Researcher: The target is a class I SAM-dependent methyltransferase from Bradyrhizobium diazoefficiens, possibly just one domain of it.

Target: MTCAGKRKRERSWRIEYRAPADARATGLPAGSIDCAVSVETLEHIPKSDIAAIFKELRRIMRPDGLVLMQIDYGDHFKGFDPSISSFNFLTYSEGDWAPFQSRFQYVNRLRHSEYLQLFREAGFELLSDQPDRRPPEQDILRRLAPCFRGFSEEDLFTLGSLIVGRPADLPGSN

Starting nanobody, numbered sequentially along the chain: QVQLVESGGGLVQAEGSLRLSCLVSGDAFLSYPMGWYRQAPGKQREFVARIRSLDDKKYADSVRGRFTISKDNSKKTLYLQMGSLQPEDTAVYYCRLLYYEDYWGQGTQVTVSS

Modelled complex:
């Protein structure tokens, strides 16, 4: 997760690099950043840590700030075996999926709707959502693991999304 | 924990003015949109105004042009300047901050006499 703030100088902006850094606990002041950008990163992070990251992002973001997130929902093993579906990992139970995970190759299997729920629960609202929806694959549906049976076909076969959000408004203000 | 403390209410004649203040403890003030709501006797709590930034304010139709919302980040204080007050503006006024939890002040009474 990349966090950026704007410094007031003669130039319009300035880049600072910080490493090592923990997006769950940035050390940045509350309300100090204008914009956050995340590109193909969140799919490599456990769900509970994503929730913590969104809460920290919400704390440091100005009330009129923006979040841009690009997330990949596909099975990364397709890069090693092109013959499998980009959704092949939806056919593994949690127990069968666990051996594929390591500290160096962790990929969660969260669906688009789950990211949106975590984002909203952290106090953000959507300005734009551009999911990459793909046709349903009957072979995957036939072999779908039980833990995915509660998702719609549309959600199951979303390959990624570009999401733009901001801090949620107060209820009744529209 | 976040605490919100309103002040500045009171009794005022019609066409008069009041300024409400809401002092906010903690840094959530800097990160979250804030607003004012009110509840008249026997009525539901209703939206009055909210602010995200100097250039992003919203008002209920009933108060637009008469009320001004503002904030002072250095004092962590939200304001509501109320002008041209009418008896219909009589209510308990609450400041609100929606963080992960819904935070409300205890309210300040505004009474507008005719």
């Amino acid at each position: 997760m990349t966090c950026a703030g704007k410094r007031k100088r003669e130039r319009s902006w300035r880049i600072e690099y910080r490493a090592p850094a923990d997006a769950r606990a940035t050390g940045l002041p509350a309300g100090s950043i204008d914009c956050a950008v995340s590109v193909e990163t969140l799919e490599h992070i456990p769900k509970s840590d994503i929730a913590a990251i969104f809460k920290e992002l919400r704390r440091i973001m100005r009330p009129d700030g923006l979040v841009l997130m690009q997330i990949d929902y596909g099975d990364h093993f397709k890069g090693f075996d092109p013959s499998i579906s980009s959704f092949n990992f939806l056919t593994y139970s949690e127990g069968d999926w666990a051996p594929f995970q390591s500290r160096f190759q962790y990929v969660n299997r969260l669906r688009h709707s789950e990211y949106l729920q975590l984002f909203r629960e952290a106090g953000f609202e959507l300005l734009s959502d551009q999911p990459d929806r793909r046709p349903p694959e009957q072979d995957i549906l036939r072999r779908l693991a039980p833990c995915f049976r509660g998702f719609s076909e549309e959600d199951l076969f979303t390959l990624g999304s570009l999401i733009v959000g901001r801090p949620a408004d107060l209820p009744g203000s529209n | 924990q976040v605490q919100l403390v309103e002040s500045g209410g009171g009794l005022v004649q019609a066409e008069g003015s009041l300024r409400l203040s809401c002092l906010v403890s903690g840094d959530a003030f800097l990160s979250y949109p804030m607003g004012w709501y009110r509840q008249a006797p026997g009525k539901q709590r209703e939206f009055v105004a909210r602010i995200r930034s100097l250039d992003d304010k919203k008002y209920a139709d009933s108060v637009r042009g008469r009320f001004t919302i503002s904030k002072d980040n250095s004092k962590k204080t939200l304001y509501l300047q109320m002008g041209s007050l009418q008896p219909e503006d009589t209510a308990v006024y609450y400041c609100r901050l929606l963080y992960y939890e819904d935070y409300w002040g205890q309210g300040t009474q505004v009474t507008v006499s005719s």

Where does the nanobody sit?

Modeller: On a patch of helices, strands and loops that includes the target's C-terminal tail. All structures and outcomes here are computed, with nothing measured in a lab.

Researcher: Does the P33F+R96L mutant enhance binding?

Modeller: No, predicted binding falls. Originally, Pro33 in CDR1 rests on target Pro63, and Arg96 in CDR3 on target Pro171. The mutant has no reliable pose, so neither edit can be singled out.

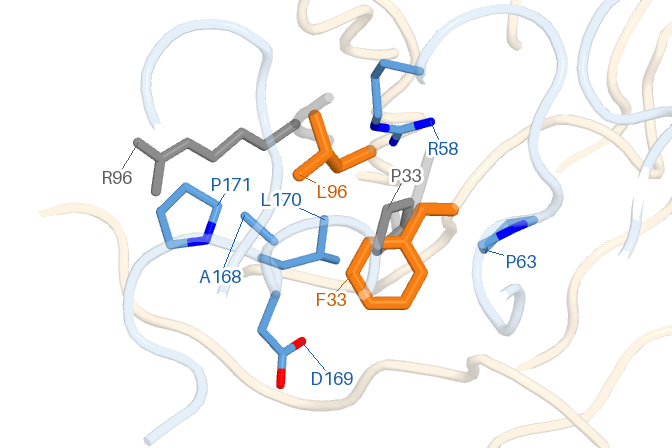
P33F+R96L near target Pro63 and Pro171, with old side chains gray, new ones orange and target residues blue. Each close-up shows one of several predicted models, with close polar atoms joined by dashes; the description keeps to bonds found in a majority of the models.

Researcher: What does G35K+R50F do to the strength of the complex?

Modeller: It is predicted to weaken it, leaving the pose uncertain. Phenylalanine cannot keep the salt bridge from CDR2's Arg50 to target Asp169, and lysine may crowd the spot where Gly35 grazes target Leu170.

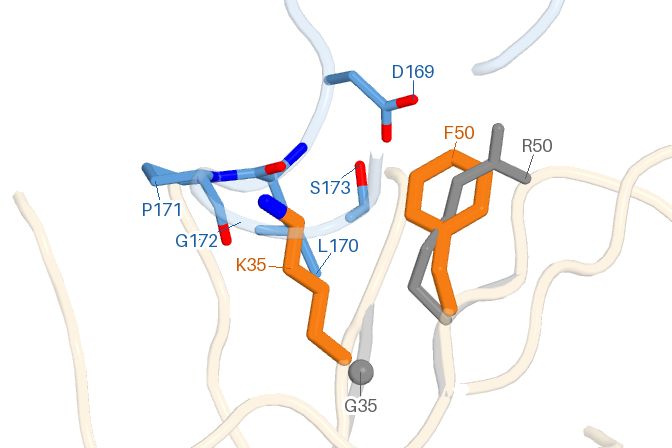
G35K+R50F laid onto the earlier pose, near target Asp169 and Leu170.

Researcher: Is L30R+S31Y harmful or helpful?

Modeller: Harmful in the model, again without a dependable pose. In CDR1, Leu30 lies against target Ala30, while Ser31 hydrogen-bonds to target Gly31, Arg58 and Arg59. Larger side chains may not fit there.

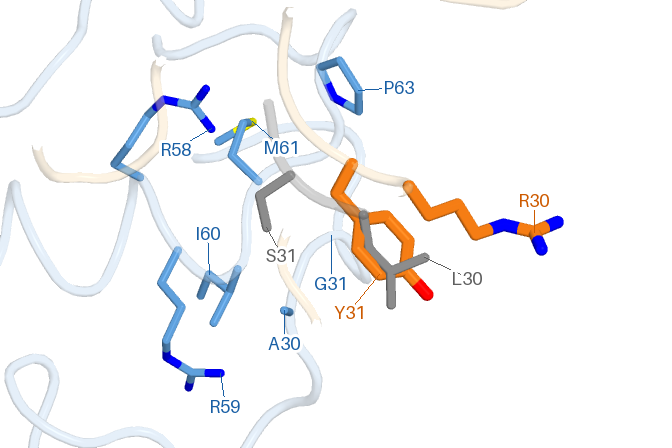
L30R+S31Y near target Ala30, Gly31, Arg58 and Arg59.

Researcher: Does L30Y+P33V enhance binding?

Modeller: Yes, predicted binding rises greatly, and this becomes the incumbent. Val33 keeps proline's contact with target Pro63, while Tyr30 only brushes the target. Binder Tyr37 and Arg96 gain packing on target Leu170, and binder Leu98 moves from Pro171 to Ala168, though Asp27 and Tyr32 lose their packing. A better fit against the tail may explain the gain.

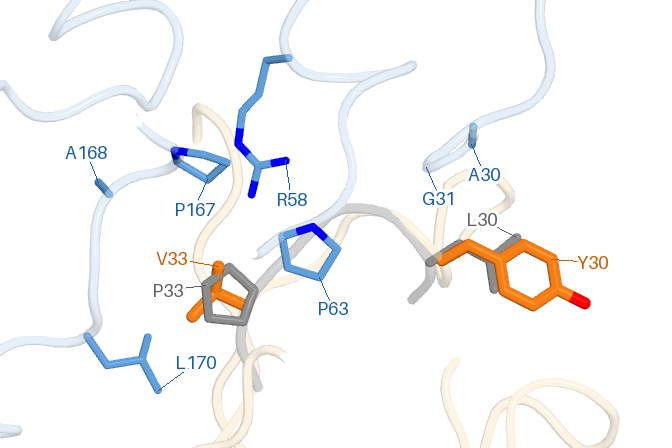
L30Y+P33V near target Ala30, Pro63 and Leu170.

Researcher: What does Y30A+Y99P do to the complex?

Modeller: It weakens it sharply in the prediction. Position 30 remains a glancing contact. CDR3's Tyr99 lies on target Arg58 and Arg59, whereas proline sits against Ala168 and Leu170. Framework Tyr37 loses both Leu170 and its hydrogen bond to the Pro171 backbone, so proline may be reshaping the loop at the expense of the tail contacts.

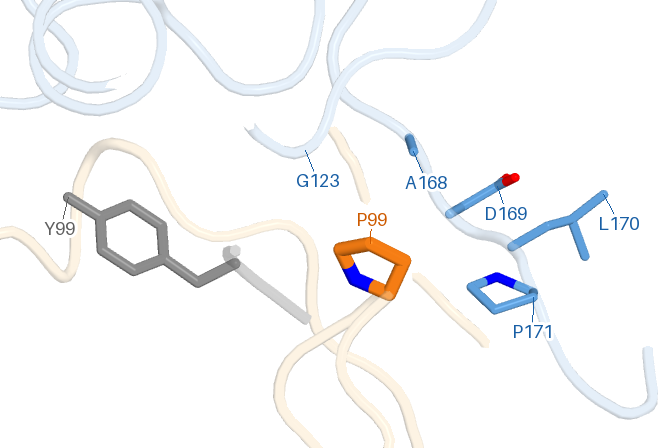
Y99P near target Ala168 and Leu170, with the old binder laid onto the new pose.

Researcher: Is V33I+L97M harmful or helpful?

Modeller: Very harmful, as modelled. Ile33 leaves target Pro63 for Pro167 and Leu170, and CDR3's Met97 loses leucine's faint touch on Leu170. Despite some new packing elsewhere, binder Tyr37 comes off Leu170, and Ser53 loses its hydrogen bond to target Asp64.

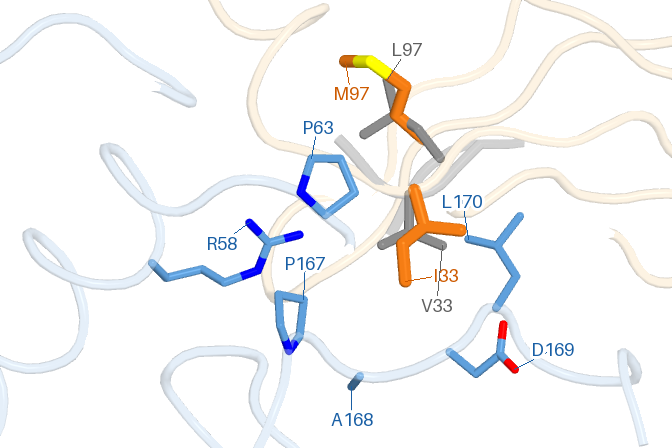
V33I+L97M near target Pro63, Pro167 and Leu170.

Researcher: Does D27G+S53V enhance binding?

Modeller: No, predicted binding drops steeply and no pose is trustworthy. CDR1's Asp27 only skims target Ala30, but CDR2's Ser53 hydrogen-bonds to target Asp64. Valine lacks that hydroxyl, and glycine may also loosen CDR1.

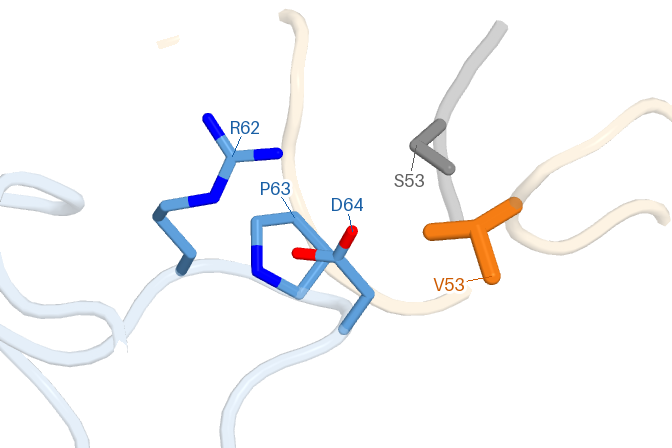
S53V near target Arg62, Pro63 and Asp64.

Researcher: What does V33I+D55L do to the complex?

Modeller: The model says it weakens it. Binder position 55, in CDR2, makes no lasting contact either way. Ile33 keeps target Pro63 and adds Pro167 and Leu170, yet the Ser53 bond to Asp64 disappears again, as does Arg96's packing on Leu170. Both isoleucine mutants suggest that one extra carbon disturbs neighbouring contacts.

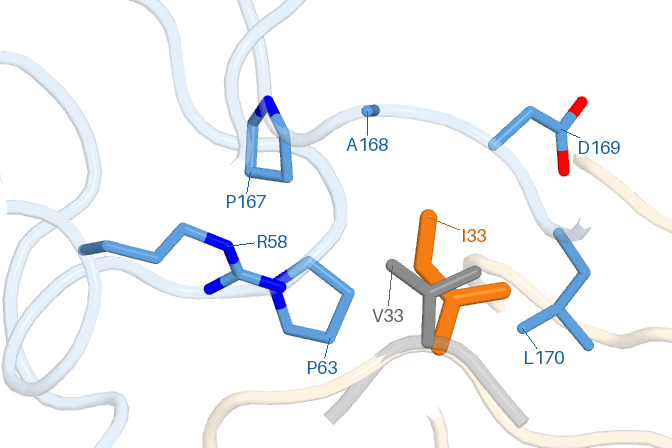
V33I near target Pro63, Pro167 and Leu170.

Researcher: Is Y30L+V33S harmful or helpful?

Modeller: Strongly harmful, by prediction. Leu30 touches as lightly as tyrosine. Ser33 trades packing on target Pro63 for a hydrogen bond to the Ala168 backbone, while binder Arg52 loses packing on Pro63 and Asp64, and Tyr37 on Leu170. A polar bond seems a poor substitute for valine's hydrophobic contact.

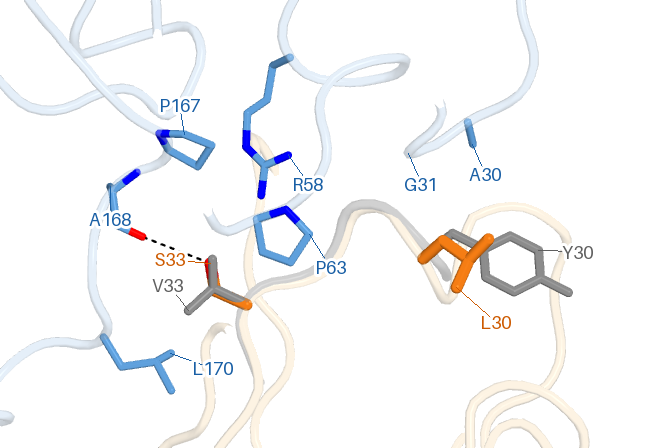
Y30L+V33S near target Ala30, Pro63 and Ala168.

Researcher: Does D56E+L97D enhance binding?

Modeller: No, expected binding is far lower. In CDR2, Asp56 just touches target Asp64, whereas the longer glutamate forms a salt bridge with target Arg166. Asp97, like leucine, only grazes target Leu170. But the pose shifts, costing binder Ser31 its bonds to Arg58 and Arg59, and Tyr37 its Leu170 packing. A charge at hydrophobic position 97 may also unsettle the nanobody.

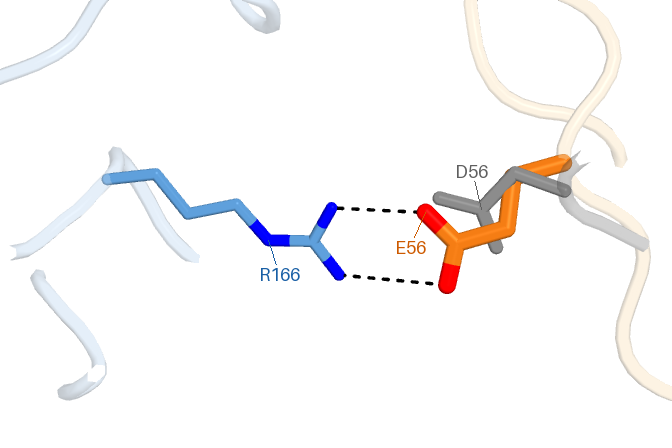
D56E near target Arg166, with the old binder laid onto the new pose.

Researcher: What does Y30S+S31I do to the complex?

Modeller: It brings a large predicted weakening. Neither new residue holds a contact, so Ser31's bonds to target Arg58 and Arg59 are gone, and binder Arg50, Leu98 and Tyr99 also lose packing. Branched isoleucine may be too bulky for this close approach.

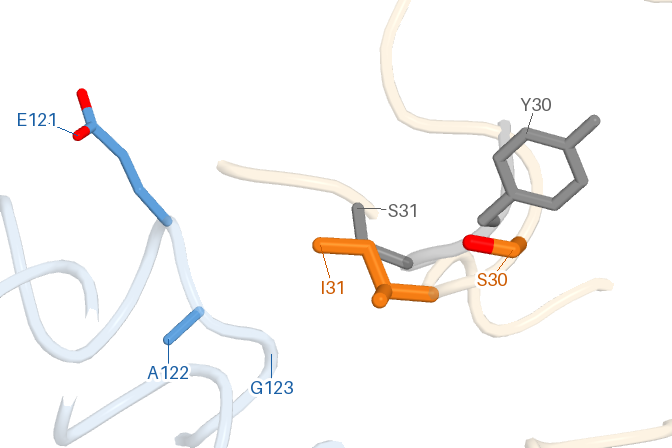
Y30S+S31I with target Glu121, Ala122 and Gly123, the old binder laid onto the new pose.

Researcher: Is Y99S+Y100Q harmful or helpful?

Modeller: Helpful in the prediction, making it the incumbent. Of the two CDR3 residues, Ser99 keeps target Arg58 but drops Arg59, and Gln100 keeps target Ala122 but drops Lys55. Binder Ser31 also loses its bond to Arg59. These contacts don't explain the gain, though the aromatic rings appear dispensable.

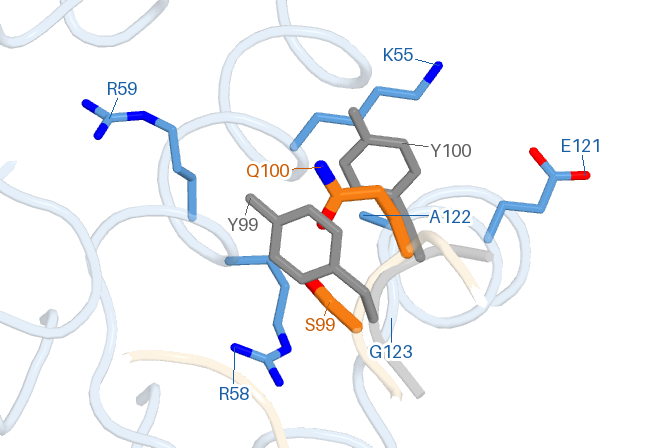
Y99S+Y100Q near target Lys55, Arg58, Arg59 and Ala122.

Researcher: Does A28S+S31A enhance binding?

Modeller: No, modelled binding falls heavily, with no credible pose. CDR1's Ala28 has no stable contact, while Ser31 lies on target Ala30 and bonds to target Arg58 through its backbone. Alanine could do both, so the contacts offer no clear cause.

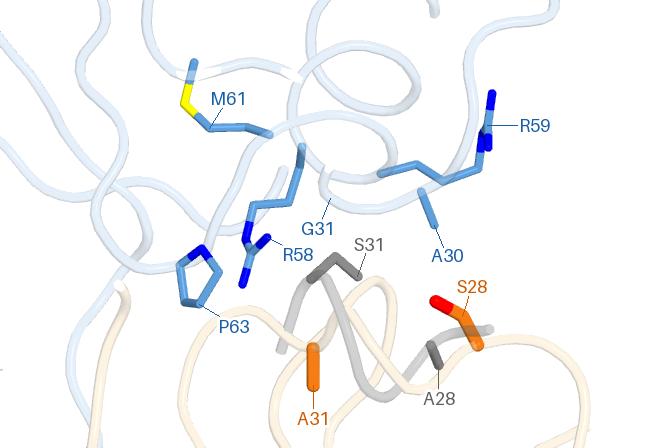
A28S+S31A laid onto the earlier pose, near target Ala30 and Arg58.

Researcher: What does Y30S+S31A do to the complex?

Modeller: It is predicted to strengthen it, and becomes the incumbent. Binder Ala31 keeps serine's packing and backbone bond, and Ser30 stays peripheral. Ser99 loses target Arg58 and Gln100 loses Ala122, so the gain has no obvious source in the contacts. Each edit has also appeared in a losing pair, which shows how much the accompanying edit matters.

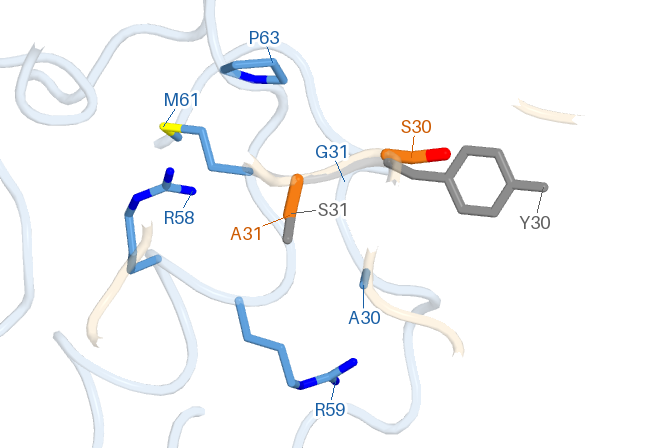
Y30S+S31A near target Ala30, Gly31 and Arg58.

Researcher: Is S53R+D55W harmful or helpful?

Modeller: Harmful, the model predicts. Arg53 replaces serine's hydrogen bond to target Asp64 with a salt bridge, but comes close to target Arg62, where repulsion may offset it. Trp55, like aspartate, finds no steady partner, and binder Gln100 loses the packing it has by now regained on target Lys55.

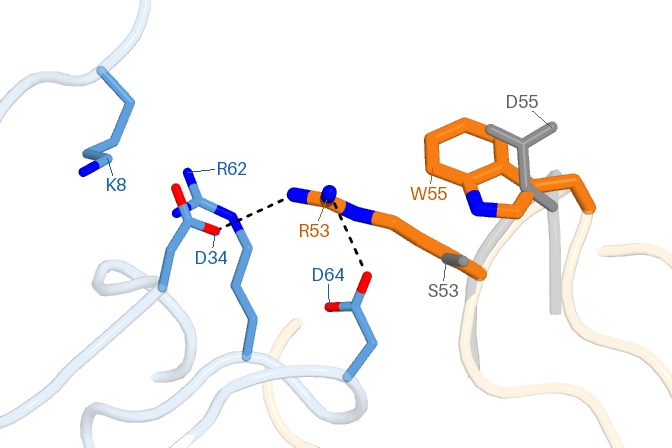
S53R+D55W near target Arg62 and Asp64.

Researcher: Does S30T+R52E enhance binding?

Modeller: No, predicted binding is much weaker and the pose changes. Thr30 loses serine's light touch. CDR2's Arg52 forms salt bridges with target Glu125 and Asp169 and hydrogen bonds to the Pro63 and Pro167 backbones. Glutamate, probably repelled by those acids, ends up paired with target Arg143 instead.

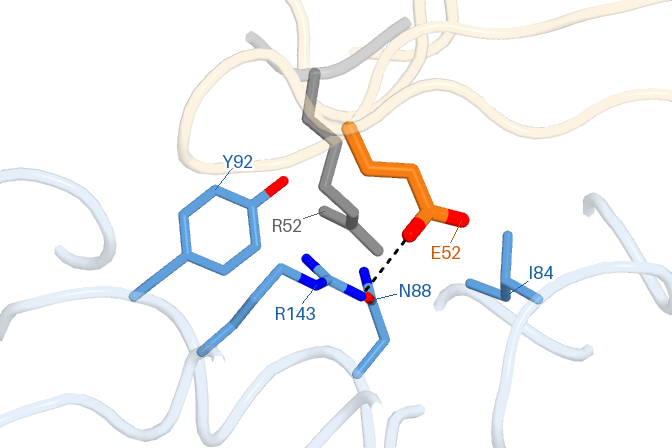
R52E near target Arg143, with the old binder laid onto the new pose.

Researcher: Which design is best overall?

Modeller: The one carrying L30S+S31A+P33V+Y99S+Y100Q relative to the start. Its predicted binding is far better, and its modelled interface is confident.

Its sequence: QVQLVESGGGLVQAEGSLRLSCLVSGDAFSAYVMGWYRQAPGKQREFVARIRSLDDKKYADSVRGRFTISKDNSKKTLYLQMGSLQPEDTAVYYCRLLSQEDYWGQGTQVTVSS

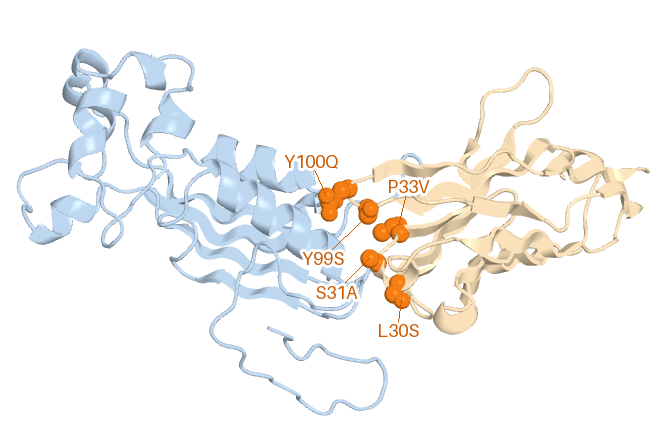
The whole final complex, with the target pale blue, the binder pale orange and side chains that differ from the start as orange spheres.

Researcher: What does this target want from a binder?

Modeller: The predictions favor positive charge around target Asp169, supplied by binder Arg50, Arg52 and Lys58, with Arg52 also reaching Glu125. They favor packing along the tail, with binder Tyr37, Arg96 and Leu98 on Leu170 and Phe47 on Gly172 and Ser173. Valine suits binder position 33, against target Pro63, and serine suits 53, bonded to Asp64. A small residue at binder 31 fits beside target Ala30 and Arg58, while serine and glutamine serve at 99 and 100.

They disfavor bulk at binder 31, larger or polar side chains at 33, an acid at 52, proline at 99, replacing Leu97, and new salt bridges that come at the cost of existing contacts. Since every edit comes in a pair, these single-position preferences remain inferences.